Designing a nanobody against a Giardia ubiquitin family protein

This site posed a problem of mixed chemistry. Charged helical side chains, which are costly to strip of water without a partner, lay beside a loop bearing a tyrosine and two cysteines and a small patch of strand. A binder had to accommodate charge, exposed backbone and nonpolar surface together.

The target was a ubiquitin family protein from Giardia: MGIWIIATDDNATKAAVNIDPKATVFDLKRELEKHYCCEPEFMVLSYNGYTLENELTLEECRLQTHSQVFVHARLIGV

The starting binder was a 121-residue nanobody: QVQLQESGGGLVQPGGSLRLSCAASGRTSDIYGMSWFRQAPGKEREFVATAYESGGRTFYADSVQGRFTVSRDNAKNTVYLQMNSLKPEDTAVYYCAIVDYNRRSFTYDYWGQGTQVTVSS

Modelled complex:
Amino acid sequence: MGIWIIATDDNATKAAVNIDPKATVFDLKRELEKHYCCEPEFMVLSYNGYTLENELTLEECRLQTHSQVFVHARLIGV
Amino acid sequence: QVQLQESGGGLVQPGGSLRLSCAASGRTSDIYGMSWFRQAPGKEREFVATAYESGGRTFYADSVQGRFTVSRDNAKNTVYLQMNSLKPEDTAVYYCAIVDYNRRSFTYDYWGQGTQVTVSS
Repeated sequence: MGIWIIATDDNATKAAVNIDPKATVFDLKRELEKHYCCEPEFMVLSYNGYTLENELTLEECRLQTHSQVFVHARLIGV
Repeated sequence: QVQLQESGGGLVQPGGSLRLSCAASGRTSDIYGMSWFRQAPGKEREFVATAYESGGRTFYADSVQGRFTVSRDNAKNTVYLQMNSLKPEDTAVYYCAIVDYNRRSFTYDYWGQGTQVTVSS
């Protein structure tokens, strides 16, 4: 049983993923990799204006079902 | 504008193998990721695998991990999907898709028209 997280990128493309709230932010990035072609190391997630740190759990970040997370990529490529 | 053309689909028996190809042509700027998706009748399209530009980095859906191998030939702007140990549940239309470095979005910019894979006795 997990929580449903709604991800939205800069083009307003949405993805919904179900994930264990005891999983880490990095684990969430790995689930979002199925929807966004972005390696987790370049993926930046924010929630309520704060950048989510990879090592924290989703419940430590206070994410709940239907929490909306914004997905942004670091400018790393050419 | 980029065009994607898949090939290599067909009918195969359970346990068999197929190799899909997808060639990108047209405006072929730097391609960050080349991916495969599939859609079975009555189901939503699902992610299969990605090959990133960084050579050797790949990512797979759990359902195909260990059976499918994605690779790309950057000189030809072509992605391949080697499918081994095929099962009837792998039956689907397989689509390739790409993400271009020139966009800020990580959603797939271009899609192929698909190639049918049927796994049946």

Residues are numbered sequentially along each chain, without an antibody numbering scheme. All structures and shifts in binding came from computation, and none was checked by experiment. Each mutant was built on and compared with the template, the best design up to that point, and replaced it only if predicted to bind better. Residues belong to the binder unless identified as the target's.

1. With G33→T in CDR1, Y52→F in CDR2 and T107→S in CDR3, predicted affinity fell sharply. G33 had grazed target C37, Y52 had hydrogen-bonded to target E33 while lying against target E33 and C37 through E39, and T107 had rested on target T13 and Y36. The mutant added bulk at the first position, removed a hydroxyl at the second and lost a methyl at the third. It had no reliable docking arrangement, and the effects could not be separated.

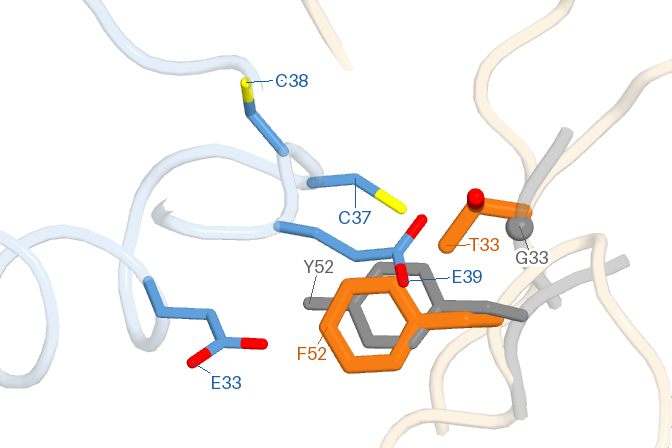
Y52→F and G33→T overlaid on the template's pose near target E33 and C37 through E39, with old side chains gray, new ones orange and target residues blue. These views use one predicted model apiece and draw its polar contacts as dashes; the text counts only contacts that most of the models share.

2. The CDR2 mutant F59→P was predicted to bind better and became the template. Phenylalanine had lain across target R30, E33 and K34, whereas proline touched only E33. Meanwhile R57 traded its salt bridges with target E39 and E41 for one with target E33, framework D62 paired with target K34, and F106 reached target D9. Removing a large ring from this charged helix may have let better ion pairs form.

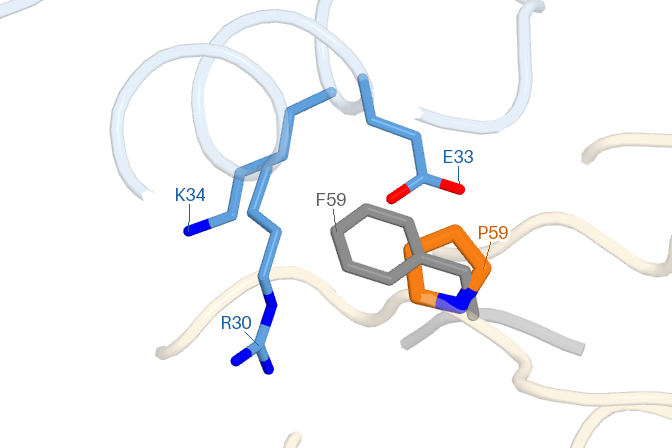
F59→P beside target R30, E33 and K34.

3. Combining G33→Y with the CDR3 changes S105→N and F106→D caused a large fall in predicted affinity. S105 had hydrogen-bonded to target N11. F106 had nestled among target D9, Y36, C38, V71, H72 and A73, its backbone hydrogen-bonded to that of target C37. No credible pose remained. Aspartate seemed ill suited to a largely nonpolar pocket bordered by another aspartate, but the other changes could also have been responsible.

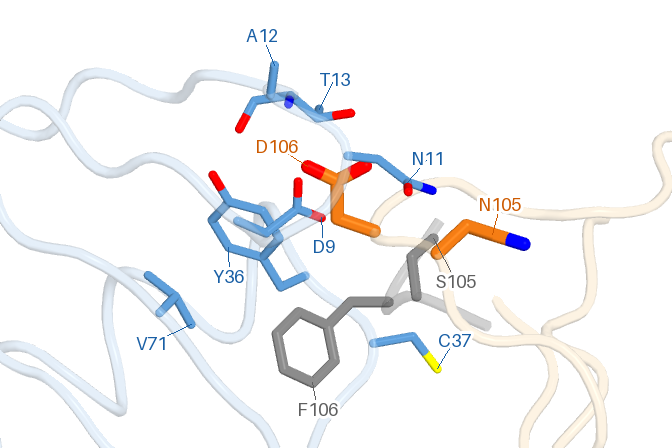
F106→D and S105→N overlaid on the template's pose near target D9, N11, Y36, C37 and V71.

4. G33→M alone was predicted to bind far worse. Glycine had only brushed target C37, yet with methionine the complex could not be modelled convincingly. A residue with little contact can still matter: glycine probably left room for the target's loop, or allowed a backbone shape that CDR1 needed.

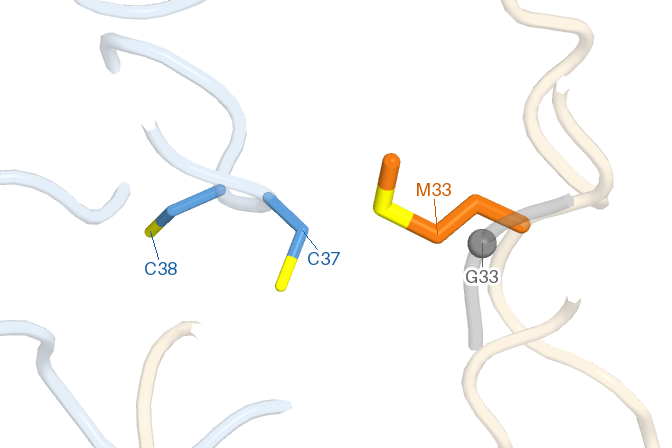
G33→M beside target C37 and C38.

5. Predicted affinity dropped steeply with Y52→I, and no dependable pose emerged. Isoleucine is short, branched and nonpolar, so it presumably could neither hydrogen-bond to target E33 nor reproduce the flat ring's fit along target C37 through E39.

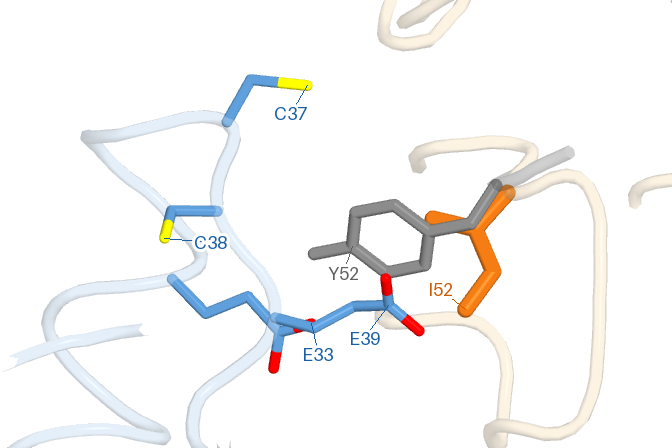
Y52→I overlaid on the template's pose near target E33 and C37 through E39.

6. The CDR1 mutant Y32→R was predicted to bind much worse. Tyrosine had covered target C37, C38, E39 and I76 and hydrogen-bonded to both the side chain and backbone of E39. Arginine offered only a salt bridge to that glutamate. Complementary charge was apparently a poor exchange for a ring that combined packing with well-placed hydrogen bonds.

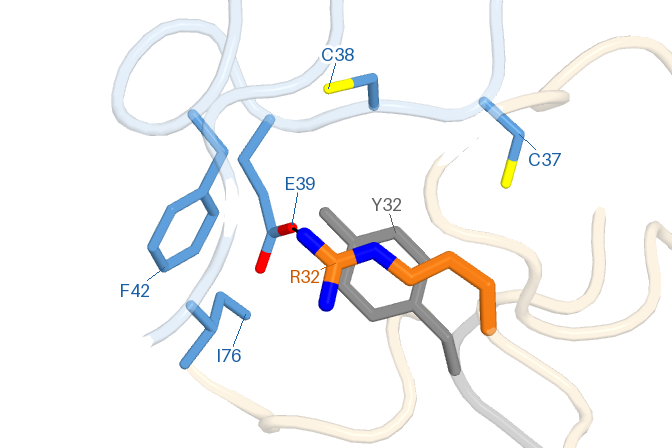
Y32→R near target C37, C38, E39, F42 and I76.

7. Together, V99→Y, R103→M and F106→P in CDR3 lowered predicted affinity greatly. V99 had sat against target C37, while R103 had only skimmed target A73 and I76. Proline lacks an amide hydrogen and could have disrupted the backbone pairing between position 106 and target C37, and tyrosine could have crowded that same cysteine. With three changes and no trustworthy pose, neither explanation was established.

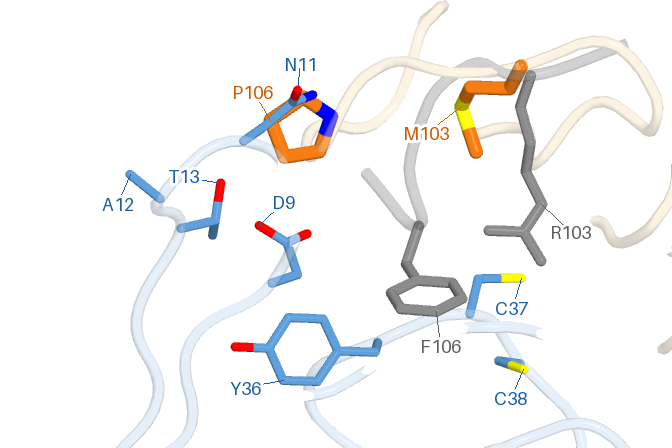
F106→P and R103→M overlaid on the template's pose near target D9, N11, Y36, C37 and C38.

8. Y108→W in CDR3 raised predicted affinity and was carried forward. Tyrosine had packed only against target C37, while tryptophan also reached target H35 and Y36. The larger ring probably buried more surface where the target's helix ran into its loop.

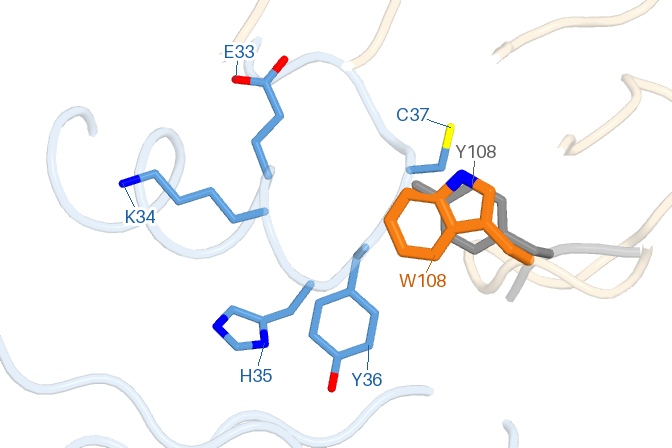
Y108→W beside target E33 through C37.

9. R104→Y in CDR3 left predicted affinity about the same, so the template stayed. Arginine had made glancing contact with target N11, and tyrosine did no more than that with target L75. Y101 gained packing against target I76, without a clear net benefit.

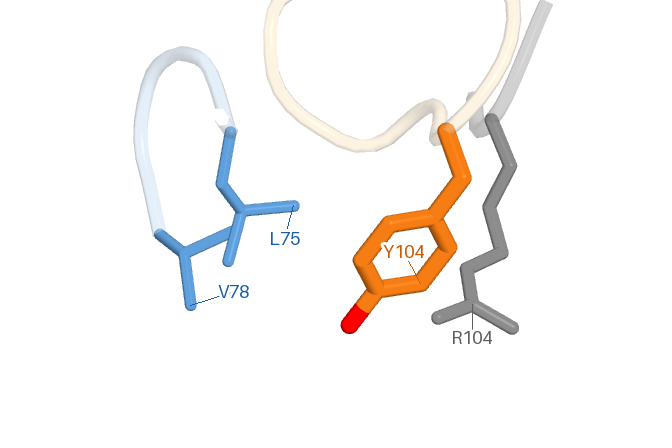
R104→Y near target L75 and V78.

10. The mutant F106→M was predicted to bind better and took over as template. Methionine kept the backbone hydrogen bond to target C37 and the packing against target D9, Y36, C38, V71, H72 and A73, though it no longer packed on C37 itself. The contacts did not explain the gain. A flexible nonpolar chain may simply have fitted the pocket more comfortably than a rigid ring.

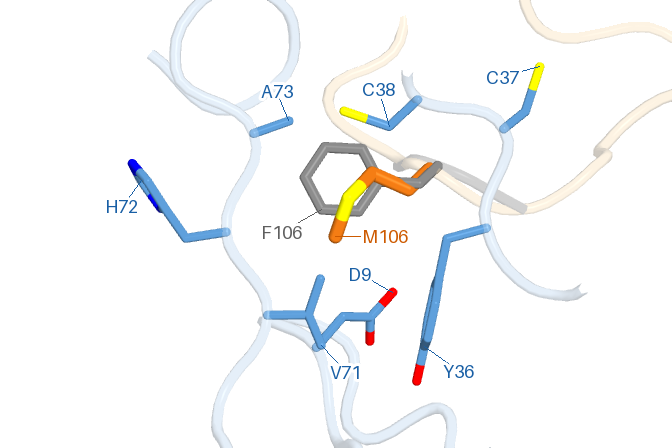
F106→M among target D9, Y36, C37, C38, V71, H72 and A73.

11. Predicted affinity fell with Y52→W. Tryptophan retained the hydrogen bond to target E33 and the same packing partners. R103 gained a hydrogen bond to the backbone of target C37, but Y32 lost its packing against that residue. The wider ring may have disturbed its neighbors even while preserving its own contacts.

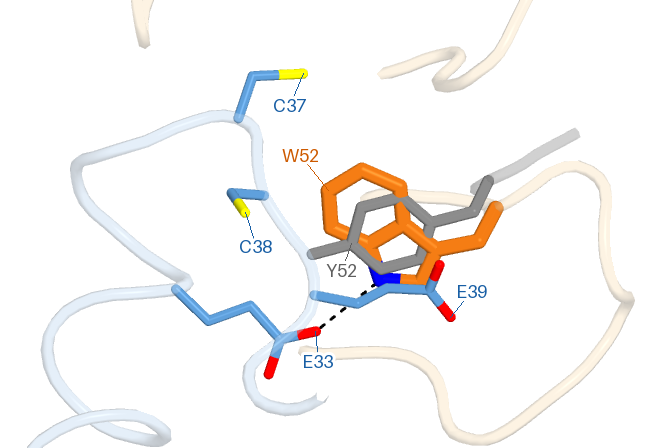
Y52→W beside target E33 and C37 through E39.

12. T50→I in CDR2 was predicted to bind worse. Threonine had lightly touched target C37, and isoleucine lightly touched both target C37 and E33. Such faint contacts gave no clear explanation, though extra nonpolar bulk beside a glutamate may have been unfavorable.

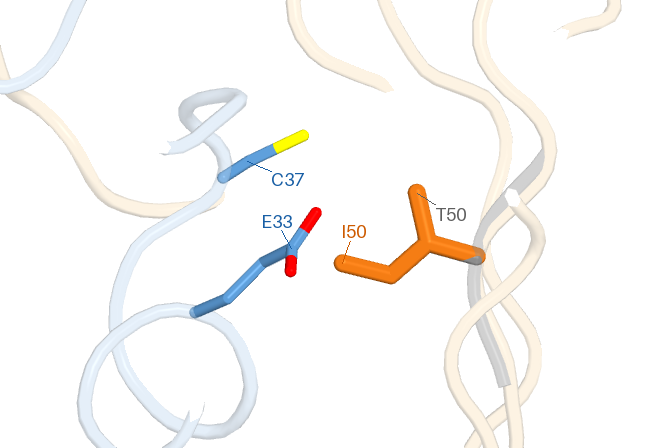
T50→I near target E33 and C37.

13. A large loss of predicted affinity followed Y52→R, R104→Q and W108→Y. No reliable complex was found. The mutant replaced the ring beside target E33, altered a residue only loosely touching target N11 and I76, and undid the enlargement that had reached target H35 and Y36. This comparison alone could not apportion the loss.

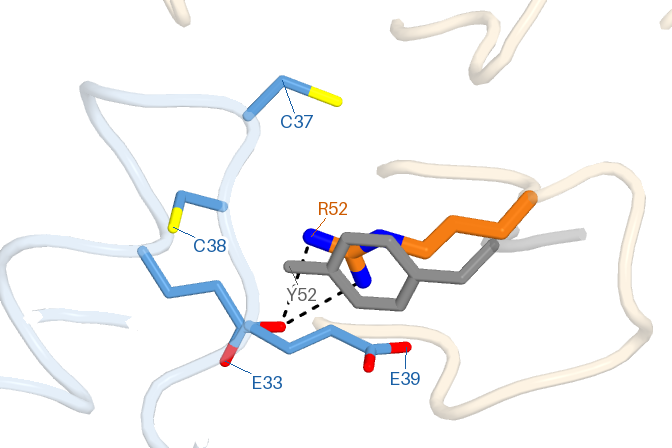
Y52→R beside target E33 and C37 through E39.

14. Y52→R by itself was also predicted to bind far worse, again without a convincing pose. That change was therefore enough to account for the preceding loss. Although target E33 and E39 were acidic, the position seemed to need a suitably sized aromatic ring more than a positive charge.

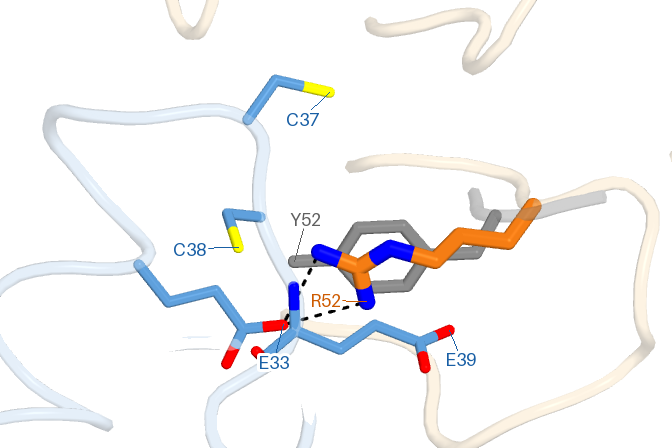
Y52→R, as a single change, near target E33 and C37 through E39.

15. Predicted affinity was essentially unchanged by R103→H, and the template was retained. Arginine had only grazed target I76, and histidine made no lasting contact, consistent with a side chain that contributed little to the interface.

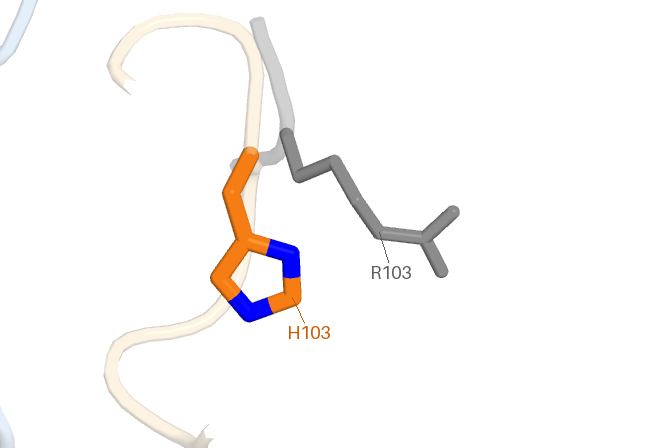
R103→H, with no target residue close enough to be drawn.

16. The mutant carrying Y32→H, P59→G and R104→S was predicted to bind much worse. Histidine merely brushed target C37 and V78, giving up the tyrosine's packing and its hydrogen bonds to target E39. Glycine scarcely touched target E33. The salt bridges from R57 and D62 disappeared, as did a hydrogen bond from S54 to target E39. S104 gained a backbone hydrogen bond to target N11 and R57 packed on target E39, but these evidently did not compensate. No single change could be blamed.

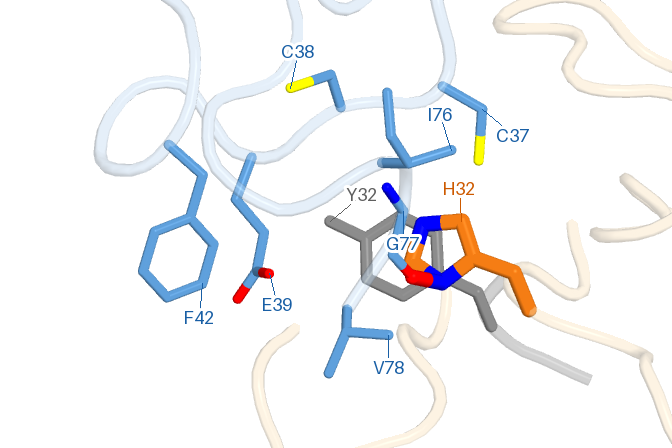
Y32→H near target C37 through E39, F42 and I76 through V78.

17. With R103→H, R104→Y and S105→T, predicted affinity rose, and all three changes entered the template. Y104 hydrogen-bonded to the backbone of target C37 and packed against target A73 and I76, where arginine had made only passing contacts. H103 had no steady partner, and T105 skimmed target D9 and N11. R103→H and R104→Y had each been neutral alone, the latter before M106 was present, so the surrounding loop probably determined whether tyrosine could settle here.

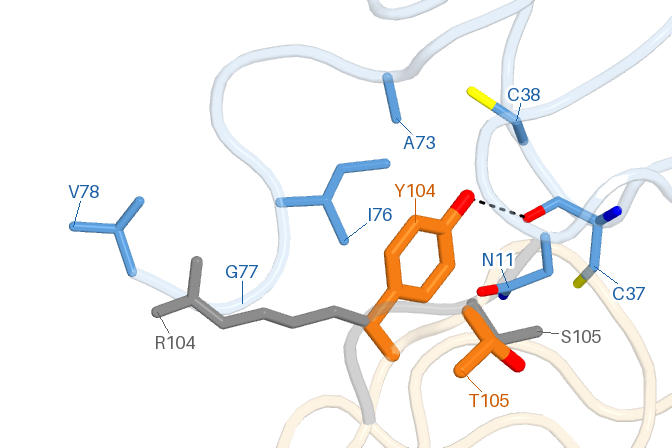
R104→Y and S105→T near target N11, C37, C38, A73 and I76.

18. G33→E sent predicted affinity sharply down and left no credible pose. Glutamate put both bulk and charge where glycine had just touched target C37. Since uncharged methionine had fared similarly, lack of room or a need for glycine's flexibility was the likelier cause.

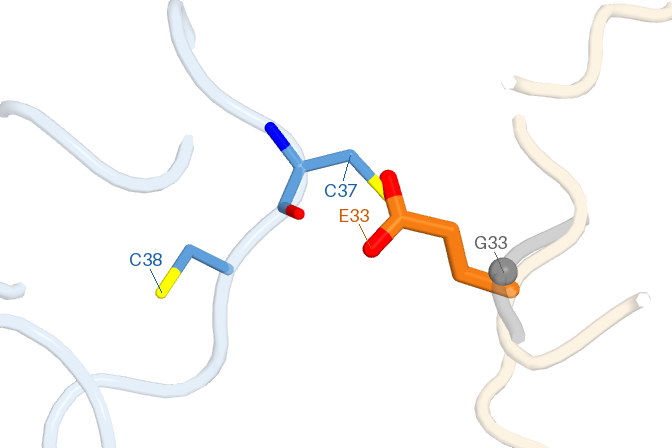
G33→E overlaid on the template's pose near target C37 and C38.

19. The reversion Y104→R was predicted to bind worse. Arginine held no steady contact, losing the hydrogen bond to target C37 and the packing on target A73 and I76, although M106 regained contact with target D9. This isolated a contribution from the tyrosine in the remodelled loop.

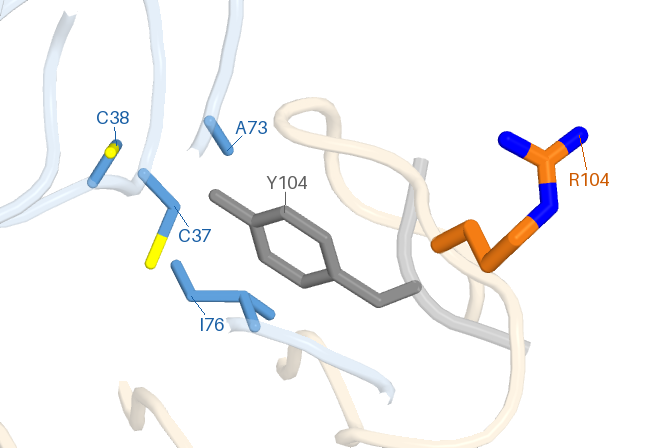
Y104→R near target C37, C38, A73 and I76.

The best design overall was mutant 17, which carried F59→P, R103→H, R104→Y, S105→T, F106→M and Y108→W. It had a confidently modelled interface and was predicted to bind far better than the starting nanobody.

Its sequence was: QVQLQESGGGLVQPGGSLRLSCAASGRTSDIYGMSWFRQAPGKEREFVATAYESGGRTPYADSVQGRFTVSRDNAKNTVYLQMNSLKPEDTAVYYCAIVDYNHYTMTWDYWGQGTQVTVSS

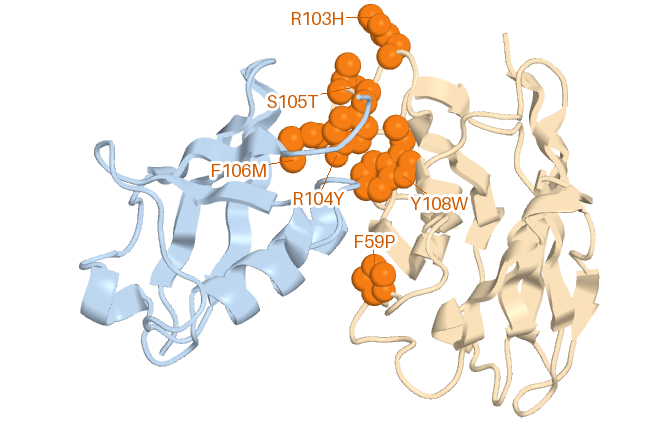
The final complex, with the target pale blue, the binder pale orange and side chains that differ from the start as orange spheres.

The predictions favored a binder that enclosed the target's loop from Y36 to E39. Tyrosines at 32 and 52 combined ring packing with hydrogen bonds to target E39 and E33, respectively. In CDR3, the preferred residues were a flexible nonpolar methionine at 106, with its backbone paired to target C37, a broad tryptophan at 108 against target H35 through C37, and, given suitable neighbors, a tyrosine at 104 reaching target C37, A73 and I76. Along the charged helix, compact proline was favored over phenylalanine at 59, accompanied by salt bridges from R57 to target E33 and from D62 to target K34.

The predictions argued against replacing glycine at 33, putting isoleucine at 50, changing the ring size at 52, or exchanging the contacting tyrosines for arginine. Aspartate and proline at 106 were suspect, though tested only in combinations. Even beside the target's acidic residues, close aromatic fit with hydrogen bonding was favored over added positive charge.